# A minibinder against DNA-3-methyladenine glycosylase I

The target is DNA-3-methyladenine glycosylase I from Weissella cibaria.

Target sequence: MEKGMERIEKDLQDPVLAAYHEQFGRELRDQNALFERLSLQIYAAGLQWETIVKKMPAYRGLFYDYDVAKVAGMSPDELADQVDHYPDVIKNHAKLTATITNATVIKRLSAGETSFIDYLTSLLPEGLPVAGPRTELADLAVTISKQMKKDGFSFTGPSTVQVFLDSIELFKPQRQAD

Starting binder sequence: QLNLSDEFIEMLEKYEEVYEEHFAEMTDEELAEEDDDDDDDGEPSPFQLFKILSFWLFSYLVRNVFRPQ

Modelled complex:
């Protein structure tokens, strides 16, 4: 008897998880939406997949619906106040601070006339979407992660980058073998 | 019923094993503390493996169960 299959079957009957799954993996170009997606993948690292879905409303409240300009302007005192108002978020100070850091990078790209989606696209080899076996996409994600960290992004490790790019249709995992 | 690939089933079984062996007794905050922004050397730690499996399984479900082509 497989425990994982039972959990998947319960998830299929949860309307909150079902609704979120239908939105995941859509092509995104909106800067604030991309920022939200990146941030939630950072928070989701190391958790069971449904945990962050259930906490999304709290994160959106805390970070002003992921408005890049507002988040980039947050002070440490403002972050602390927002956490007090939204206690359902996972209280990891480094990751919450990284959200602010990442907003400042995205804002700087925009000031330099580079949209966040154009920045992400520039990190990929020719041909979109990039498709392949999970291990080859993982190797590419290592390279992209290093460049993102060099450009000032925080908590953008290779696995987080891989899933983030998959979630916005820039990676395409190989389907079941025929 | 669901028609899930043999690869997905193998990954799911490995995910559950890693979770139960290493992480089942941890709070969400404790798990978040396991994440290391700079870990890029050598073989994946149990936490890195858990993170990779978690993300892969979620993406597979989205693409093959909730939004099939």
């Amino acid at each position: 008897m497989e425990k994982g299959m039972e959990r998947i079957e319960k998830d299929l009957q949860d309307p909150v998880l079902a609704a979120y799954h239908e939105q995941f993996g859509r092509e995104l170009r909106d800067q604030n939406a991309l920022f939200e997606r990146l941030s939630l993948q950072i928070y989701a690292a190391g958790l069971q997949w449904e945990t962050i879905v259930k906490k999304m409303p709290a994160y959106r409240g805390l970070f002003y619906d992921y408005d890049v300009a507002k988040v980039a302007g947050m002070s440490p005192d403002e972050l602390a106040d927002q956490v007090d108002h939204y206690p359902d978020v996972i209280k990891n100070h480094a990751k919450l601070t990284a959200t602010i850091t990442n907003a400042t990078v995205i804002k700087r790209l925009s000031a330099g006339e580079t949209s966040f989606i154009d920045y992400l696209t520039s990190l990929l080899p020719e041909g979109l979407p990039v498709a392949g076996p999970r291990t080859e996409l993982a190797d590419l994600a290592v390279t992209i992660s290093k460049q993102m960290k060099k450009d000032g992004f925080s908590f953008t490790g290779p696995s987080t980058v891989q899933v983030f790019l998959d979630s916005i249709e820039l990676f395409k995992p190989q389907r079941q073998a025929d | 019923q669901l028609n899930l690939s043999d690869e997905f089933i193998e990954m799911l079984e490995k995910y559950e094993e890693v979770y139960e062996e290493h992480f089942a007794e941890m709070t969400d905050e404790e798990l978040a503390e396991e994440d290391d922004d700079d870990d890029d050397d050598g073989e994946p730690s149990p936490f890195q493996l858990f993170k990779i499996l978690s993300f892969w399984l979620f993406s597979y479900l989205v693409r093959n169960v909730f939004r099939p082509q």

All structures and outcomes described here are computed predictions, and none has been measured.

## The binder's helices and acidic loop

The first mutant carries F66L, at the end of binder helix 3, where phenylalanine rests against target L12 and H21. Predicted affinity is essentially unchanged, so F66 stays. Leucine reaches the same residues, suggesting that this contact needs no aromatic ring.

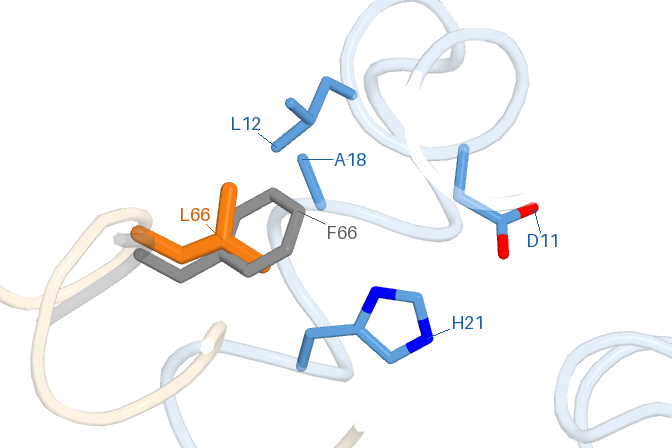
Binder F66L beside target L12 and H21, with the old side chain gray, the new one orange and target residues blue. The close-ups each come from a single predicted structure, whose polar contacts are dashed; the text goes by what most predictions agree on, which may be fewer bonds.

The next mutant combines L12Y, A32S, D37E and F47Q. Binder L12 touches target G4 and I8, A32 hydrogen-bonds through its backbone to target N92, D37 pairs with target K149, and F47 covers target G46. It scores below the starting design. With no reliable pose, the loss cannot be traced to any one replacement.

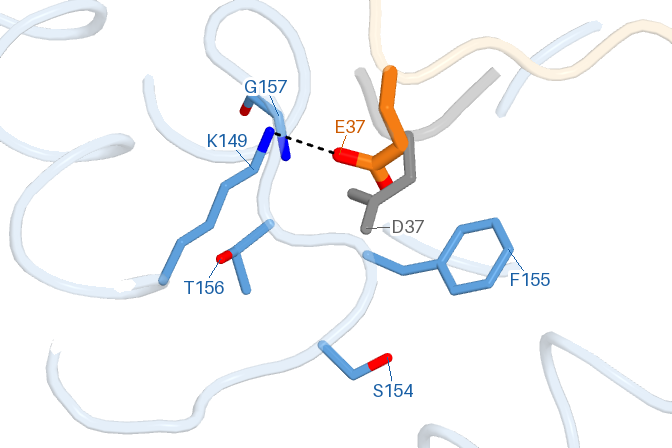
Binder D37E near target K149, F155 and T156.

L4E, E29R and F58R alter binder residues that lie, respectively, on target M5, on I90 and K91, and among Y20, F24 and W49. Predicted affinity falls sharply, and the binder has no dependable placement. Burying a charge among aromatic rings may be costly, as may bringing arginine near target K91.

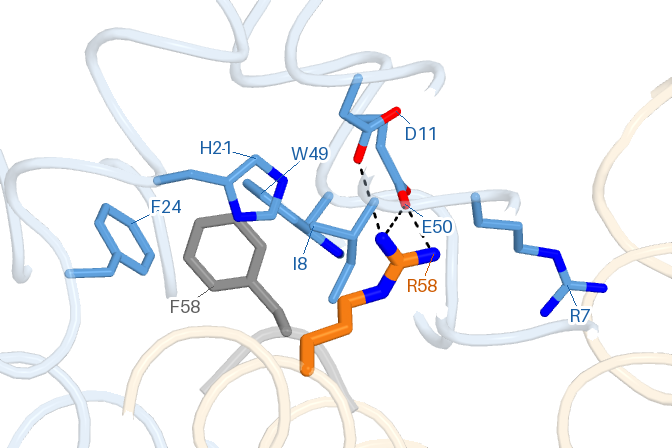
Binder F58R with target H21, F24 and W49.

E29L alone replaces the helix 2 glutamate that lies against target I90 and K91. The modelled interaction gets weaker. No trustworthy pose emerges, but an acid plausibly complements the nearby lysine in a way that leucine cannot.

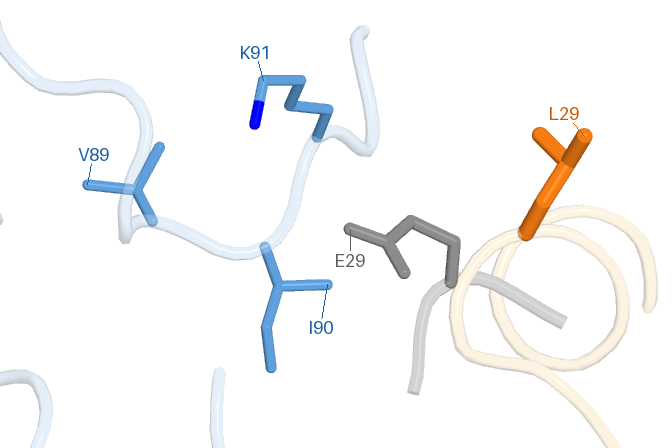
Binder E29L, laid onto the earlier pose, beside target V89, I90 and K91.

In helix 3, W56E replaces a tryptophan that leans on target R134. The mutant scores level with the starting design and is not kept. Glutamate forms a salt bridge to the same arginine, apparently an even trade for the ring's contact.

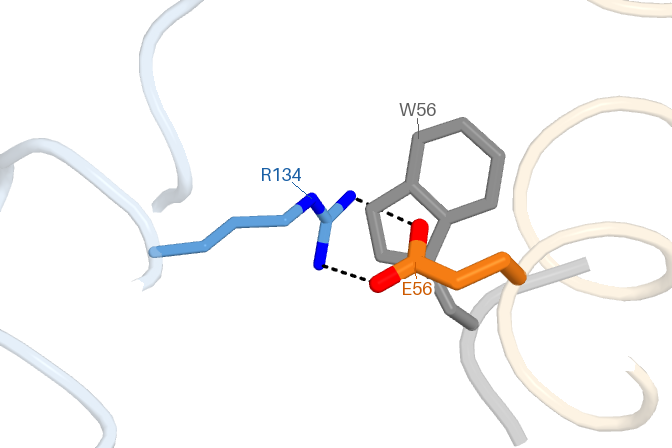
Binder W56E beside target R134.

## Around the target's G46–L47 loop

L31N, F66N and R67Y come together. Binder L31 touches target L47, F66 meets target L12 and H21, and R67 hydrogen-bonds to the target backbone at E22, F24 and G25. Predicted affinity is much lower, and the pose is uncertain. Either the loss of hydrophobic packing or the loss of arginine's hydrogen bonds could contribute.

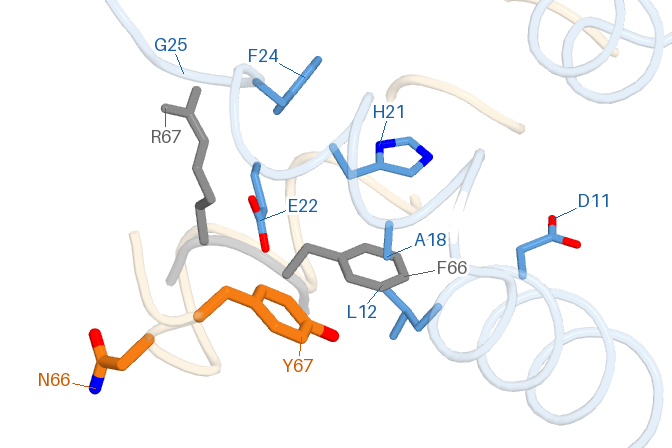
Binder R67Y and F66N near target L12, H21, E22, F24 and G25.

L31I changes only the branching of the helix 2 side chain that meets target L47. Predicted affinity rises, making this the best design so far. Isoleucine reaches target G46 as well as L47, while binder F23 and F50 gain contacts with target G46 and Q48, respectively. A closer fit around this loop seems to outweigh lost hydrogen bonds to target D166.

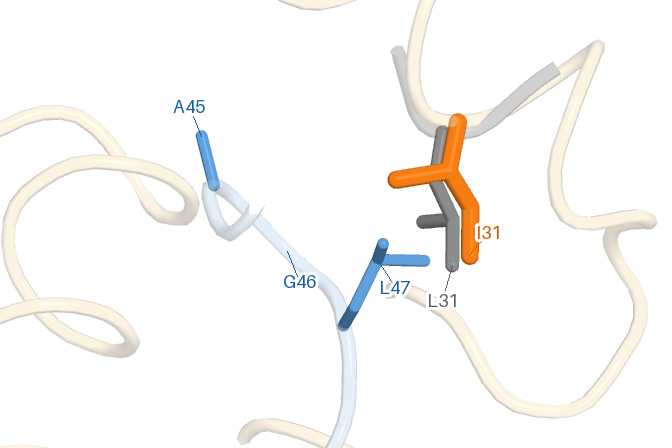
Binder L31I against target A45, G46 and L47.

On that background come I31F, S54Y and F66Y. Binder I31 sits on target G46 and L47, S54 grazes target L47, and F66 contacts target L12, A18 and H21. The combination is predicted to weaken binding. Y54 reaches target I8, L47 and W49 and hydrogen-bonds to D11, but F31 loses target G46 and Y66 retains only target L12. The pose shifts, perhaps to make room for the added rings.

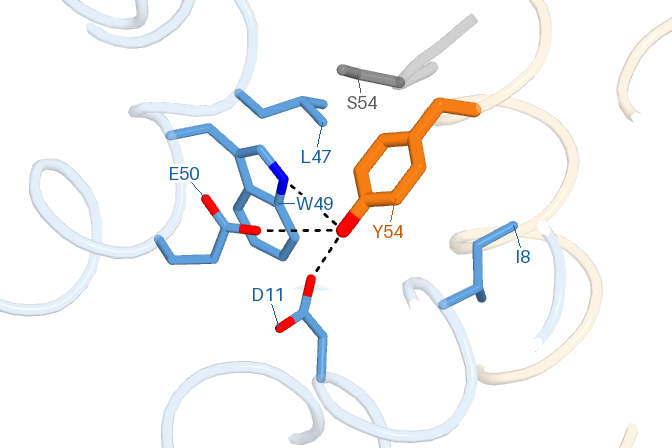
Binder S54Y among target I8, D11, L47 and W49.

## The binding face of helix 3

F47A, K51L, F58Q and S59L all lie in helix 3. F47 touches target A45, and K51 hydrogen-bonds to target Q41 and T160. F58 lies against target H21, F24 and W49, while S59 only brushes F24. The mutant scores above the best design so far, and all four replacements are carried forward.

A47 now makes a backbone-to-backbone hydrogen bond with target G46, and L51 fits against target A44, A45, T160 and V163. Q58 hydrogen-bonds to target H21 and W49, and L59 reaches target F24, D166 and S167. A closer approach to the loop and added nonpolar packing may both help, though no replacement is tested alone.

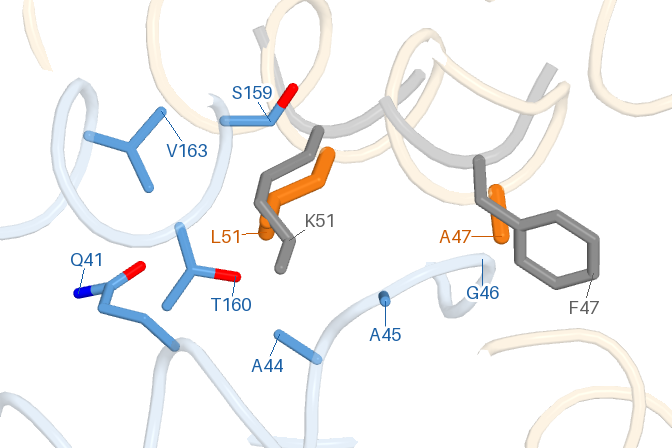
Binder K51L and F47A with target A44, A45, G46, T160 and V163.

F50L replaces a ring that spans target G46, L47 and Q48. Predicted affinity holds steady, and F50 is retained. Leucine keeps target G46 and L47, which suggests that the reach to Q48 adds little.

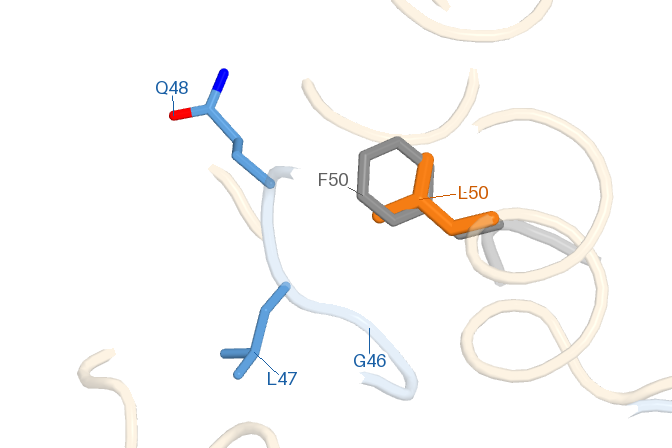
Binder F50L beside target G46, L47 and Q48.

The next mutant joins I9L, D37E and F55T. Binder I9 touches target M1, D37 bonds to target K149 and F155, and F55 nestles among target F24, L40, Q41, A44, W49 and V163. The modelled interaction gets stronger, and this becomes the best design so far. L9 still meets target M1, but E37 keeps only target F155, and T55 only target F24 and V163. These reduced contacts do not explain the gain.

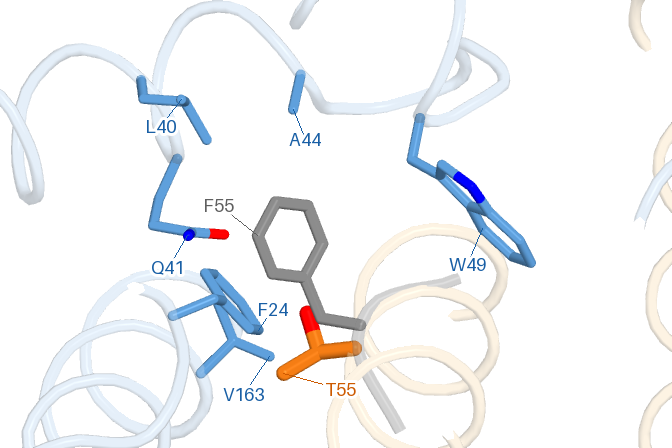
Binder F55T among target F24, Q41, A44, W49 and V163.

## The rim and centre of the interface

Q1E, L2M, E29W and I52A are spread along the binder. Q1 grazes target E9, L2 touches target L12, E29 lies on target I90 and bonds to the K91 backbone, and I52 meets target S159. Predicted affinity is lower. M2 keeps its partner, but E1 has no lasting contact, and W29 and A52 hardly reach the target. The lost K91 hydrogen bond is a plausible contributor, in keeping with E29L.

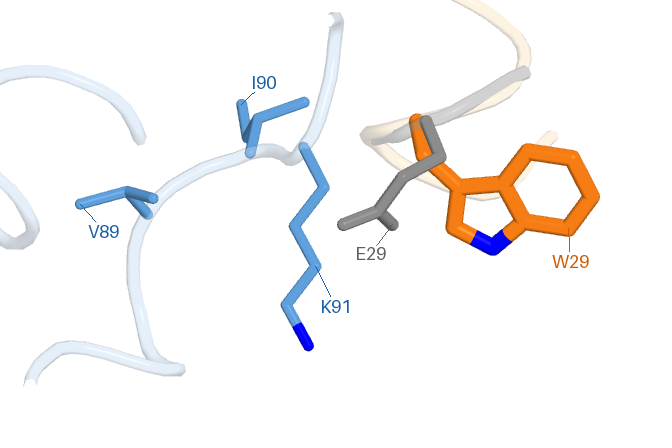
Binder E29W near target V89, I90 and K91.

L51R, I52V and V65N change helix 3, where L51 covers target A44, A45 and V163, I52 touches target S159, and V65 meets target L12. The mutant scores below the best design so far. R51 adds hydrogen bonds to target Q41, S159 and T160, V52 moves to target V163, and N65 loses steady contact. The new bonds may not repay the cost of stripping water from arginine and giving up the valine contact at 65.

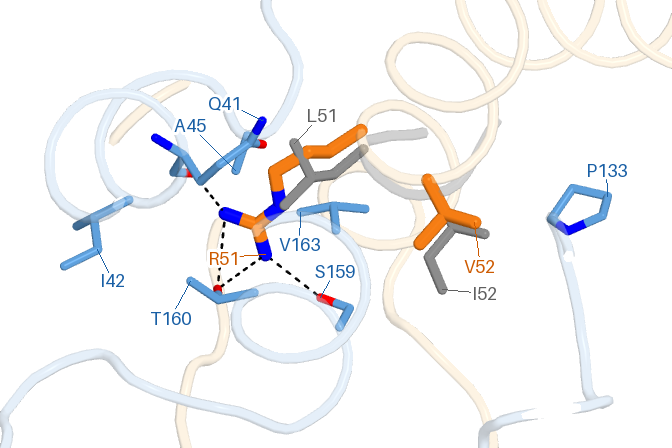
Binder L51R and I52V with target Q41, S159, T160 and V163.

F23L, E29L, A47W and S54I are made together. Binder F23 rests on target G46, E29 on target I90 and K91, and A47 on target A45 and G46, while S54 skims target W49. Predicted affinity falls steeply, with no convincing pose. Larger residues at 47 and 54 may crowd the target loop, and E29L is already unfavorable alone in the starting design.

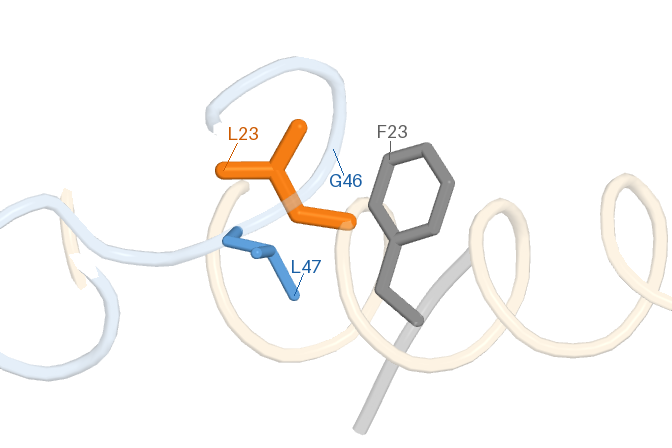
Binder F23L, laid onto the earlier pose, beside target G46 and L47.

Y19L, E37L and Q58E replace residues that contact, in turn, target Q48, F155, and the F24–W49 pair. The modelled interaction gets far weaker. L19 loses its hold, and binder E16 loses its salt bridge to target R7. L37 and E58 keep their partners, with E58 also bonding to target H21. A loosened helix 1 and a charge beside aromatic rings are both possible causes.

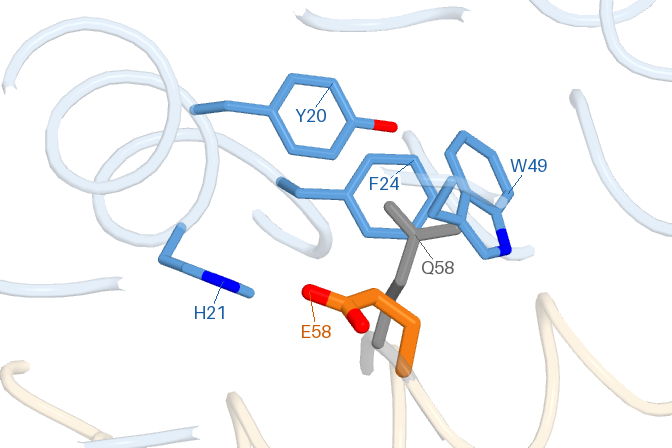
Binder Q58E among target Y20, H21, F24 and W49.

Another mutant combines L9M, E16D, I31L and D38E. Binder L9 touches target M1, E16 meets target G4 and R7, I31 covers target G46 and L47, and D38 contacts target K149. Predicted affinity is about the same, so none is adopted. M9 moves to target M5, D16 keeps the bridge to target R7, L31 trades target G46 for I90 and N92, and E38 extends to target G157, P158 and S159. Binder E29 loses contacts, so gains and losses may cancel.

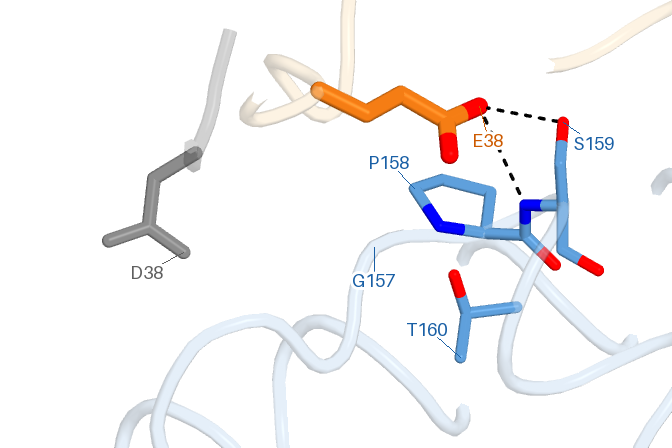
Binder D38E near target G157, P158 and S159, with the old binder laid onto the new pose.

## The whole interface

The best design overall carries I9L, L31I, D37E, F47A, K51L, F55T, F58Q and S59L, and its predicted affinity is far higher than that of the starting design.

Final binder sequence: QLNLSDEFLEMLEKYEEVYEEHFAEMTDEEIAEEDDEDDDDGEPSPAQLFLILSTWLQLYLVRNVFRPQ

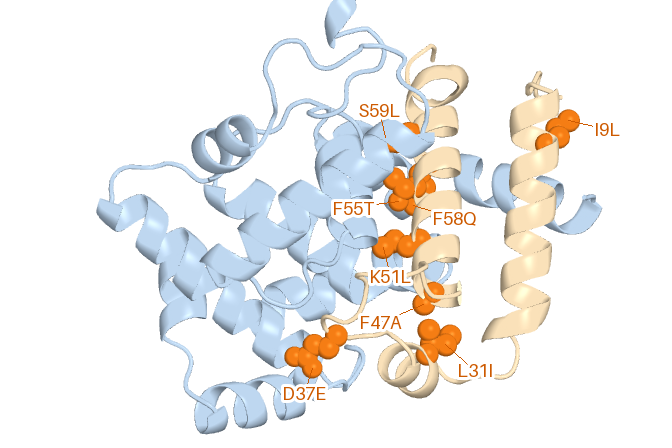
The final complex, with the target pale blue, the binder pale orange and side chains that differ from the start as orange spheres.

The predictions favor a binder that closely surrounds the target loop from A45 to Q48. Isoleucine at binder position 31 is the only improvement isolated by a single replacement, and Y19, F23, A47 and F50 line the same loop. Nearby, glutamate at 29 is preferred against target I90 and K91.

Along helix 3, the favored combination has small residues at 47 and 54, leucines at 51 and 59, threonine at 55 and neutral glutamine at 58, facing target F24 and W49. These preferences come from grouped replacements. Positions 50 and 66 tolerate leucine, and 56 accepts either tryptophan or glutamate beside target R134.

The predictions argue against removing the acid at binder position 29. Less certainly, they also disfavor charges at 51 or 58, bulky residues at 54, and asparagine at the hydrophobic contacts made by 31, 65 and 66.